Interviewer: The target is an SRPBCC domain-containing protein from Bacteroidota: MPSPNLITKPILINAPASLVWLHLTTPDLMKQWMLDTDMTIDIITDWNVGSPIRMKGVMHGIDFENTGTILTYDPDKTLQYSHLSSLSHLPDTPENQCVLTFTLTPVEPQTRLTLTITNFPTDAIFRHLDFYWRTAIEVLKDVVEKDVIGTNTENSINQIVDQ

The starting minibinder is: MLVEEFIEEIEEAIEELKELKEEFPDYSEELAEEIEYFKKVKEFGEKAKNSNQSPKDFFIELVSDARFFFKYIIEKLRER

Backbone model:
């Protein structure tokens, strides 16, 4: 039962806000945390407020497209965009698009990321977004934090004794 | 891939989550909540297999979410 029209997921990330921002807004980096690593997604946007953001891919043999509009783009501070999945089969109108807001607050040397999602056209969409983002923000934290300390990890990978 | 094959994957994941719940009692409440959500995904799939295209497509999205969580939690808990 989604009595509230709000999802809020705060998380502390051991990284500067600029690095968290990079992982939220660079398509190649977004692909590392937004879906299962065995899948690919194409993120299409110019990040201009008012312009579209689309996320396209194939999920278990089914084409999908998430559509939306960039609402706020304030580097290192606030990213906001709307979102509707083609798999919902709802008309692509503003009434059916939820709004995601990522807010970065420095808590030096950490960053607090708070994800807020509003406007859920159906209970099913609310439950999907609540569940998906519970996982995704933890993966984002792990990916960003590995990037901070990744020189040693990358060196270890490069020293692989294969075969 | 048939809806039935995805339902079977969810059932297998539920059984593995139950094993994790016993293995990691400190996470018992969280894992119980996730098991209940996976059961709801399965129920949605059962209804969707005899439905039109729209419920089937959304079920596949839920399956993808479930697999994402499952891979994450298994790696996080069993590799410690």
């Amino acid at each position: 039962m989604p009595s509230p029209n709000l999802i809020t997921k705060p998380i502390l990330i051991n990284a500067p806000a600029s690095l968290v921002w990079l992982h939220l807004t660079t398509p190649d980096l977004m692909k590392q945390w937004m879906l299962d690593t065995d899948m690919t997604i194409d993120i299409i946007t110019d990040w201009n407020v008012g312009s579209p953001i689309r996320m396209k891919g194939v999920m278990h043999g089914i084409d999908f497209e998430n559509t939306g509009t960039i609402l706020t783009y304030d580097p290192d501070k606030t990213l906001q965009y709307s979102h509707l999945s083609s798999l919902s089969h709802l008309p692509d109108t503003p009434e059916n698009q939820c709004v995601l807001t990522f807010t970065l607050t420095p808590v030096e040397p950490q960053t607090r990321l708070t994800l807020t999602i509003t406007n859920f056209p159906t209970d099913a969409i609310f439950r999907h977004l609540d569940f998906y983002w519970r996982t995704a923000i933890e993966v984002l934290k792990d990916v960003v934090e590995k990037d901070v300390i990744g020189t040693n990890t990358e060196n270890s990978i490069n020293q692989i004794v294969d075969q | 891939m048939l809806v039935e094959e995805f339902i079977e994957e969810i059932e297998e994941a539920i059984e593995e989550l139950k094993e994790l719940k016993e293995e990691f009692p400190d996470y018992s409440e969280e894992l119980a909540e996730e098991i209940e959500y996976f059961k709801k995904v399965k129920e949605f799939g059962e209804k969707a297999k005899n439905s039109n295209q729209s419920p089937k497509d959304f079920f596949i999205e839920l399956v993808s979410d479930a697999r994402f969580f499952f891979k994450y939690i298994i790696e996080k808990l069993r590799e410690r």

Designer: All the structures and binding effects here are computed predictions, not laboratory measurements.

Interviewer: Can I make the binder swap S54A without losing binding?

Designer: Yes, binding is predicted to improve. Ser54, on the binder's third helix, rests against the target's His89, and alanine keeps that contact. A small nonpolar group may suit the ring better than a hydroxyl. Elsewhere, binder Lys71 gains a hydrogen bond to target Thr37. S54A is carried forward.

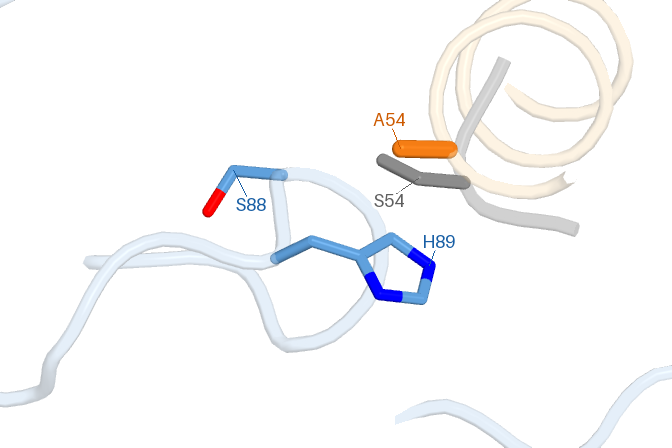
S54A beside target Ser88 and His89, with the old side chain gray, the new one orange and target residues blue. In every panel, a dashed line is a polar contact in that particular model; the discussion ignores those that don't recur across predictions.

Interviewer: What's the binding verdict on Y72E?

Designer: Unfavorable: much weaker predicted binding. The binder's Tyr72, on helix 3, lies against target Thr135, Glu138 and Val139. With glutamate, the binder cannot be placed reliably, so the new contacts are unknown. Losing the ring and putting a negative charge near Glu138 are both plausible causes.

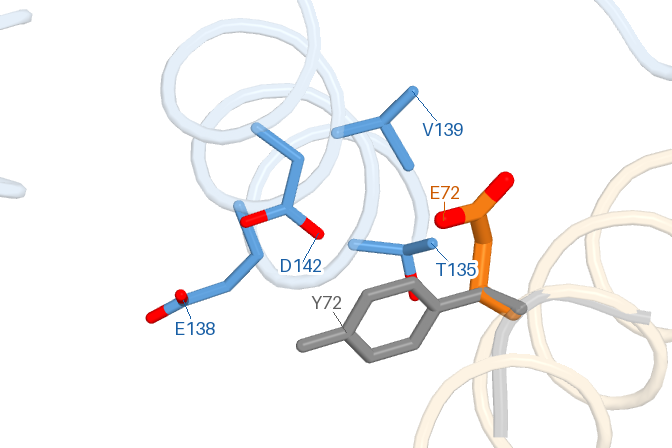
Y72E overlaid on the earlier design's pose, with target Thr135, Glu138, Val139 and Asp142.

Interviewer: Will K71L let the binder engage the target more strongly?

Designer: No, far less strongly in the prediction. Lys71, on binder helix 3, forms a salt bridge with target Asp36 as well as its hydrogen bond to Thr37. This candidate also has no dependable pose, but leucine can make neither interaction and probably fits that acidic loop poorly.

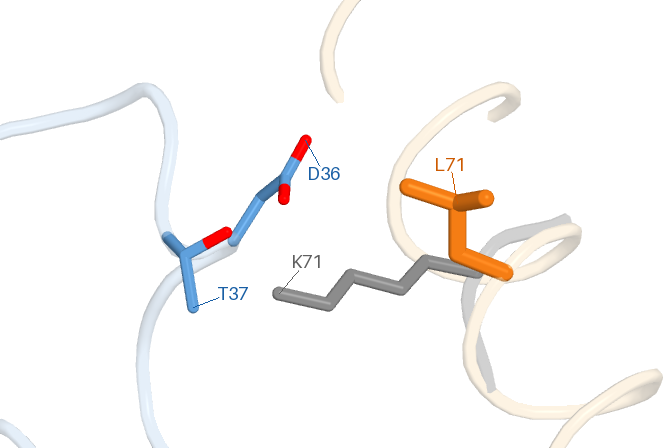
K71L overlaid on the earlier design's pose, with target Asp36 and Thr37.

Interviewer: Can the Y72R candidate out-bind the best design so far?

Designer: No, it is predicted to fall short. Arginine keeps tyrosine's contacts with target Thr135, Glu138 and Val139, and adds salt bridges to Glu138 and Asp142, so the contacts alone don't explain the loss. Perhaps a rigid ring serves better here than a flexible side chain of either charge. Tyrosine stays.

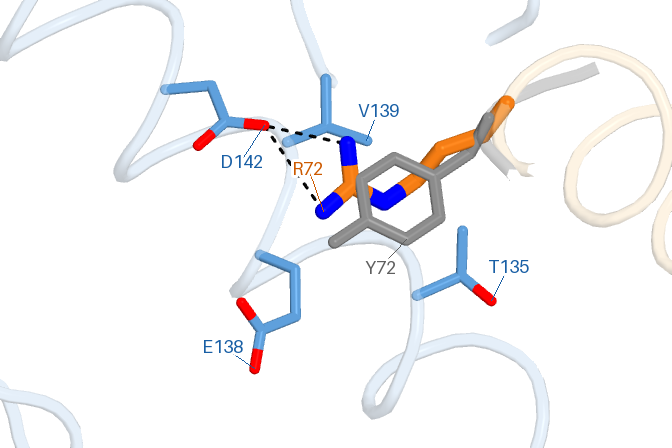
Y72R with target Thr135, Glu138, Val139 and Asp142.

Interviewer: Does E34D retain, exceed or fall short of the binding of the best design so far?

Designer: It exceeds it, as modelled. Both acids, on binder helix 2, form a salt bridge with target Arg134. Around them, binder Tyr37 picks up target Arg127, and binder Ile73 takes over from Tyr72 against target Thr135 and Glu138. The shorter side chain may let the helices settle differently while preserving the charge pair. E34D joins S54A.

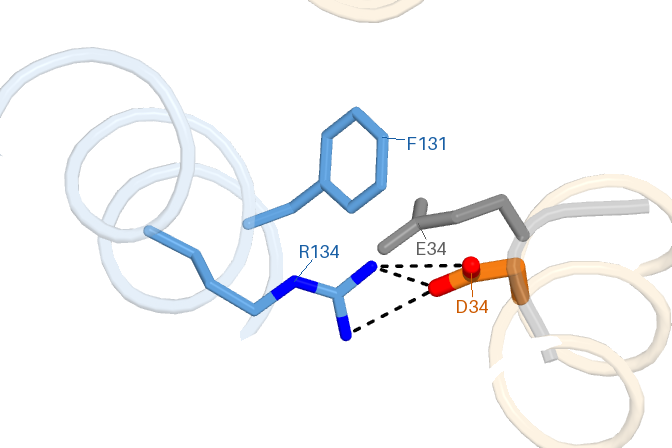
E34D with target Phe131 and Arg134.

Interviewer: How's binding affected by F69N?

Designer: Negatively, according to the prediction. Phe69, on binder helix 3, sits against target Phe131. Asparagine still touches that ring and adds a hydrogen bond to target Thr135, but binder Asp65 loses Phe131 and binder Ile73 loses Thr135. The polar bond probably cannot make up for packing between two aromatic rings.

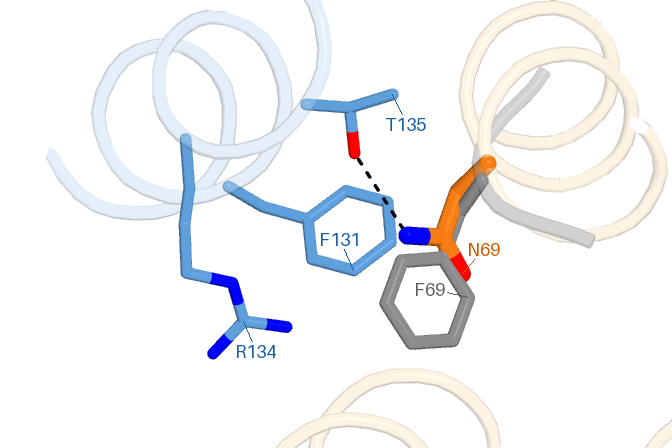
F69N with target Phe131, Arg134 and Thr135.

Interviewer: Can I order D34Q+D57S without worrying about losing binding?

Designer: No, binding is expected to drop sharply. Glutamine at binder position 34 gives up the salt bridge, only grazing target Arg134 and Phe131. On helix 3, serine keeps binder Asp57's hydrogen bond to target His89 but no longer reaches Leu87. The lost charge pair is a reasonable suspect, though either swap could be responsible.

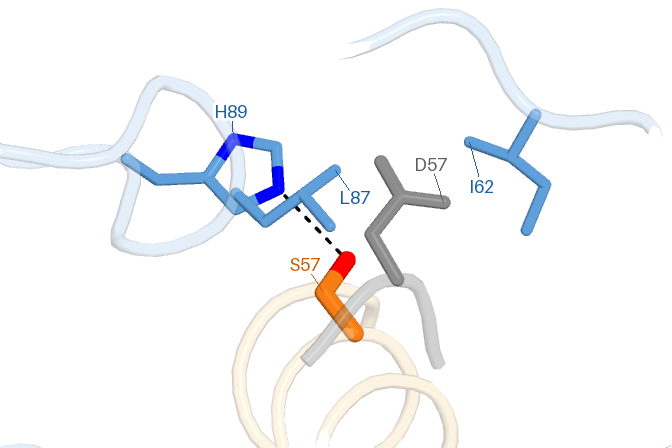
D57S with target Ile62, Leu87 and His89.

Interviewer: What's the verdict on I60F?

Designer: Indifferent: no real change in predicted binding. The binder's Ile60, on helix 3, contacts the target's His60 and Ile62. Phenylalanine still leans on Ile62, while the contact with His60 becomes a backbone hydrogen bond. The extra bulk seems to bring no advantage, so isoleucine stays.

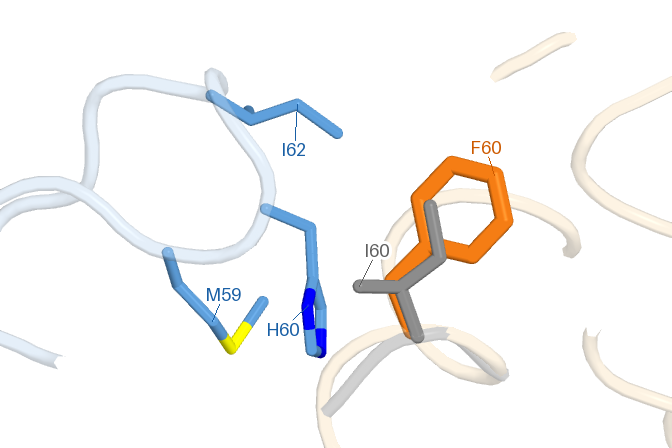
I60F with target Met59, His60 and Ile62.

Interviewer: Will D57Y make the binder hold the target more strongly?

Designer: No, less strongly, as computed. Binder Asp57 touches target Leu87 and His89 and hydrogen-bonds to the histidine. Tyrosine touches both and reaches target Ile62, but loses the hydrogen bond. Binder Asp65 also loses contact with target Tyr132. This spot may value a compact polar partner over added surface.

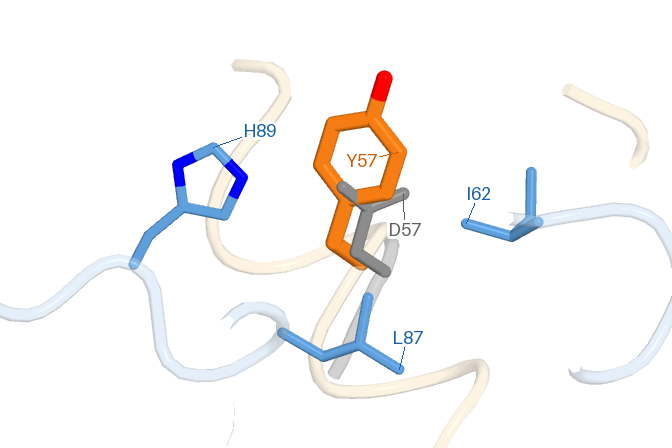
D57Y with target Ile62, Leu87 and His89.

Interviewer: Can E30Q+D65A out-bind the best design so far?

Designer: Yes, the prediction says it can. Glu30, on binder helix 2, has no stable target contact, and glutamine only brushes target Arg134. Asp65, on binder helix 3, hydrogen-bonds to target His128 and lies against Phe131 and Tyr132, whereas alanine keeps only Phe131. Meanwhile, binder Glu61 gains a hydrogen bond to His128, and binder Phe58 forms a backbone-to-backbone one with target Leu87.

Removing a charge from an aromatic patch may reduce the cost of shedding water, but neither swap appears alone, so the credit can't be assigned. Both are carried forward.

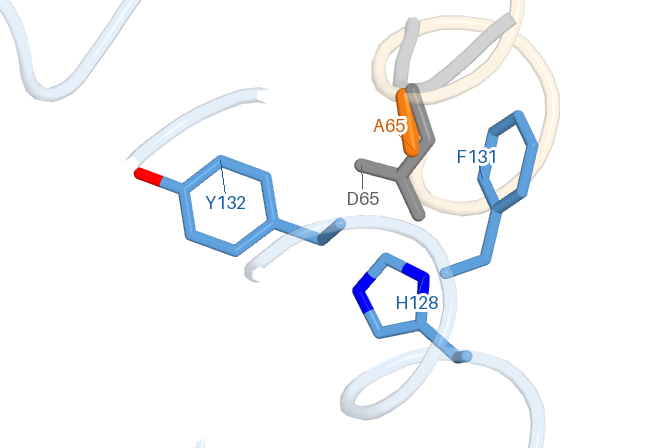
D65A with target His128, Phe131 and Tyr132.

Interviewer: Does I60V+R67Q retain, exceed or fall short of that design's binding?

Designer: It falls short in the prediction. Valine keeps isoleucine's contacts with target His60 and Ile62. Arg67, on binder helix 3, both rests against and hydrogen-bonds to that histidine, while glutamine keeps only the bond. Elsewhere, binder Tyr37 loses target Phe131, and target His89 loses its contact with binder Ala54 and its hydrogen bond with binder Asp57. This candidate alone can't separate the two swaps.

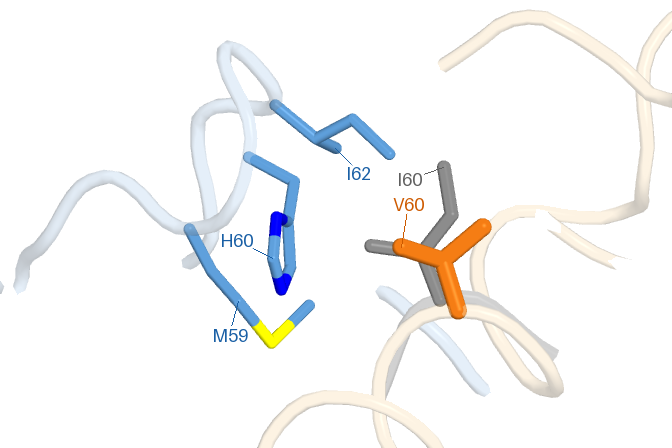
I60V with target Met59, His60 and Ile62.

Interviewer: How's binding affected by F69L?

Designer: Very negatively, as modelled. Leucine keeps the contact with target Phe131 and adds Thr135, but binder Ile73 comes away from target Thr135 and Glu138, and binder Ser64 loses its hydrogen bond to target His60. Together with F69N, this suggests that the position needs phenylalanine's size or flat ring, and that being hydrophobic is not enough.

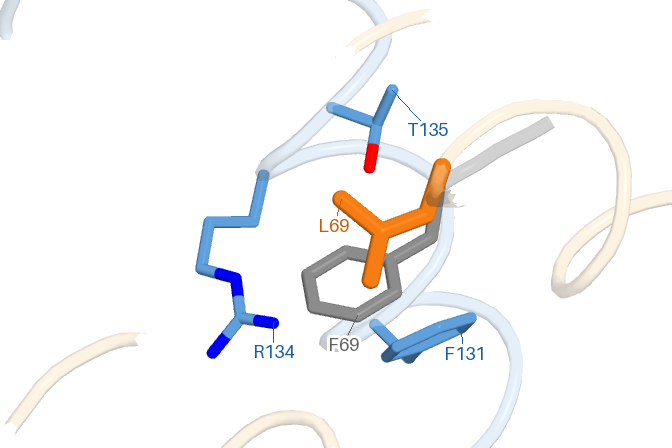
F69L with target Phe131, Arg134 and Thr135.

Interviewer: Can I make I60V by itself without losing binding?

Designer: Yes, binding is expected to hold steady. Valine keeps target His60 and Ile62 and also touches Met59. With no clear gain, isoleucine stays. The tie points to R67Q, alone or in combination with valine, as the likely trouble in the earlier pair.

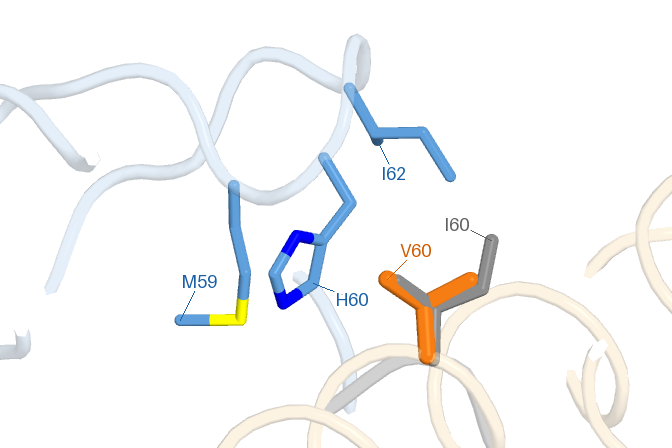
I60V with target Met59, His60 and Ile62.

Interviewer: What's the binding verdict on F6L?

Designer: Indifferent: computed binding is about the same. Phe6, on binder helix 1, only skims target His60, and leucine makes no lasting contact. There seems to be little to lose there, and the swap isn't kept.

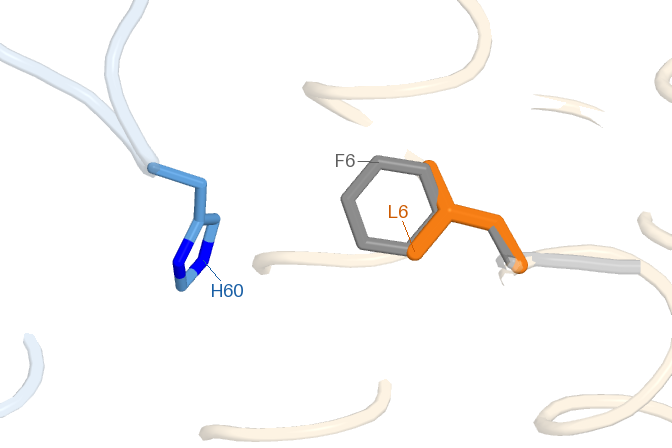
F6L with target His60.

Interviewer: Will F6L+Y27A let the binder engage more strongly?

Designer: No, about as strongly, by prediction. Leucine again gives up the glancing contact with target His60. Position 27 lies in a binder loop, where neither tyrosine nor alanine consistently meets the target, which fits the tie. Neither swap is kept.

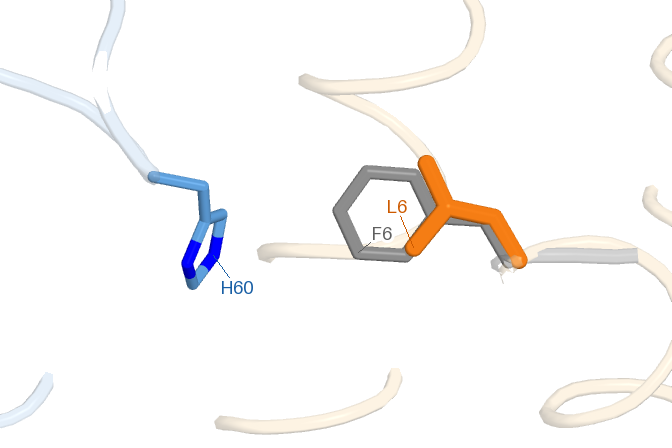
F6L with target His60.

Interviewer: Which design comes out best overall?

Designer: The one carrying E30Q+E34D+S54A+D65A. It has a confidently modelled interface and is predicted to bind far better than the start. Its sequence is: MLVEEFIEEIEEAIEELKELKEEFPDYSEQLAEDIEYFKKVKEFGEKAKNSNQAPKDFFIELVSAARFFFKYIIEKLRER

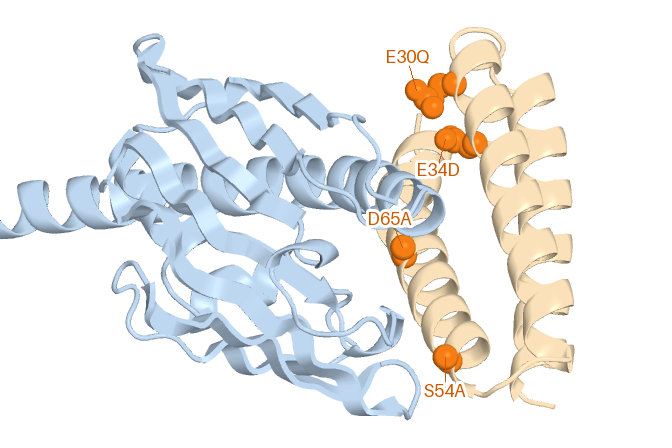
The whole final complex, with the target pale blue, the binder pale orange and side chains that differ from the start as orange spheres.

Interviewer: What does this target want from a binder?

Designer: The predictions favor an interface carried by binder helix 3, with support from helix 2. At its center, binder Tyr37, Phe38 and Phe69 gather around target Phe131. Binder Phe68, which no candidate changes, spans the target's Met34 to Asp36 loop and the helix bearing Tyr132 and Val139. On the binder, phenylalanine is preferred at 69 and tyrosine at 72. Alanine suits 54, and also 65 when paired with glutamine at 30.

Around that center, they favor matched polar partners: binder Lys71 for target Asp36 and Asp38, the short acid of binder Asp34 for target Arg134, binder Asp57 for target His89, and probably binder Arg67 for target His60. Binder position 60 accepts each hydrophobic side chain tried, and the swaps at 6 and 27 matter little.

They argue against replacing the binder's rings at 69 and 72, putting a greasy side chain in place of Lys71, adding bulk at 57, or removing the acids at 34 and 57 together. An extra salt bridge or hydrogen bond need not improve predicted binding when it costs an aromatic ring.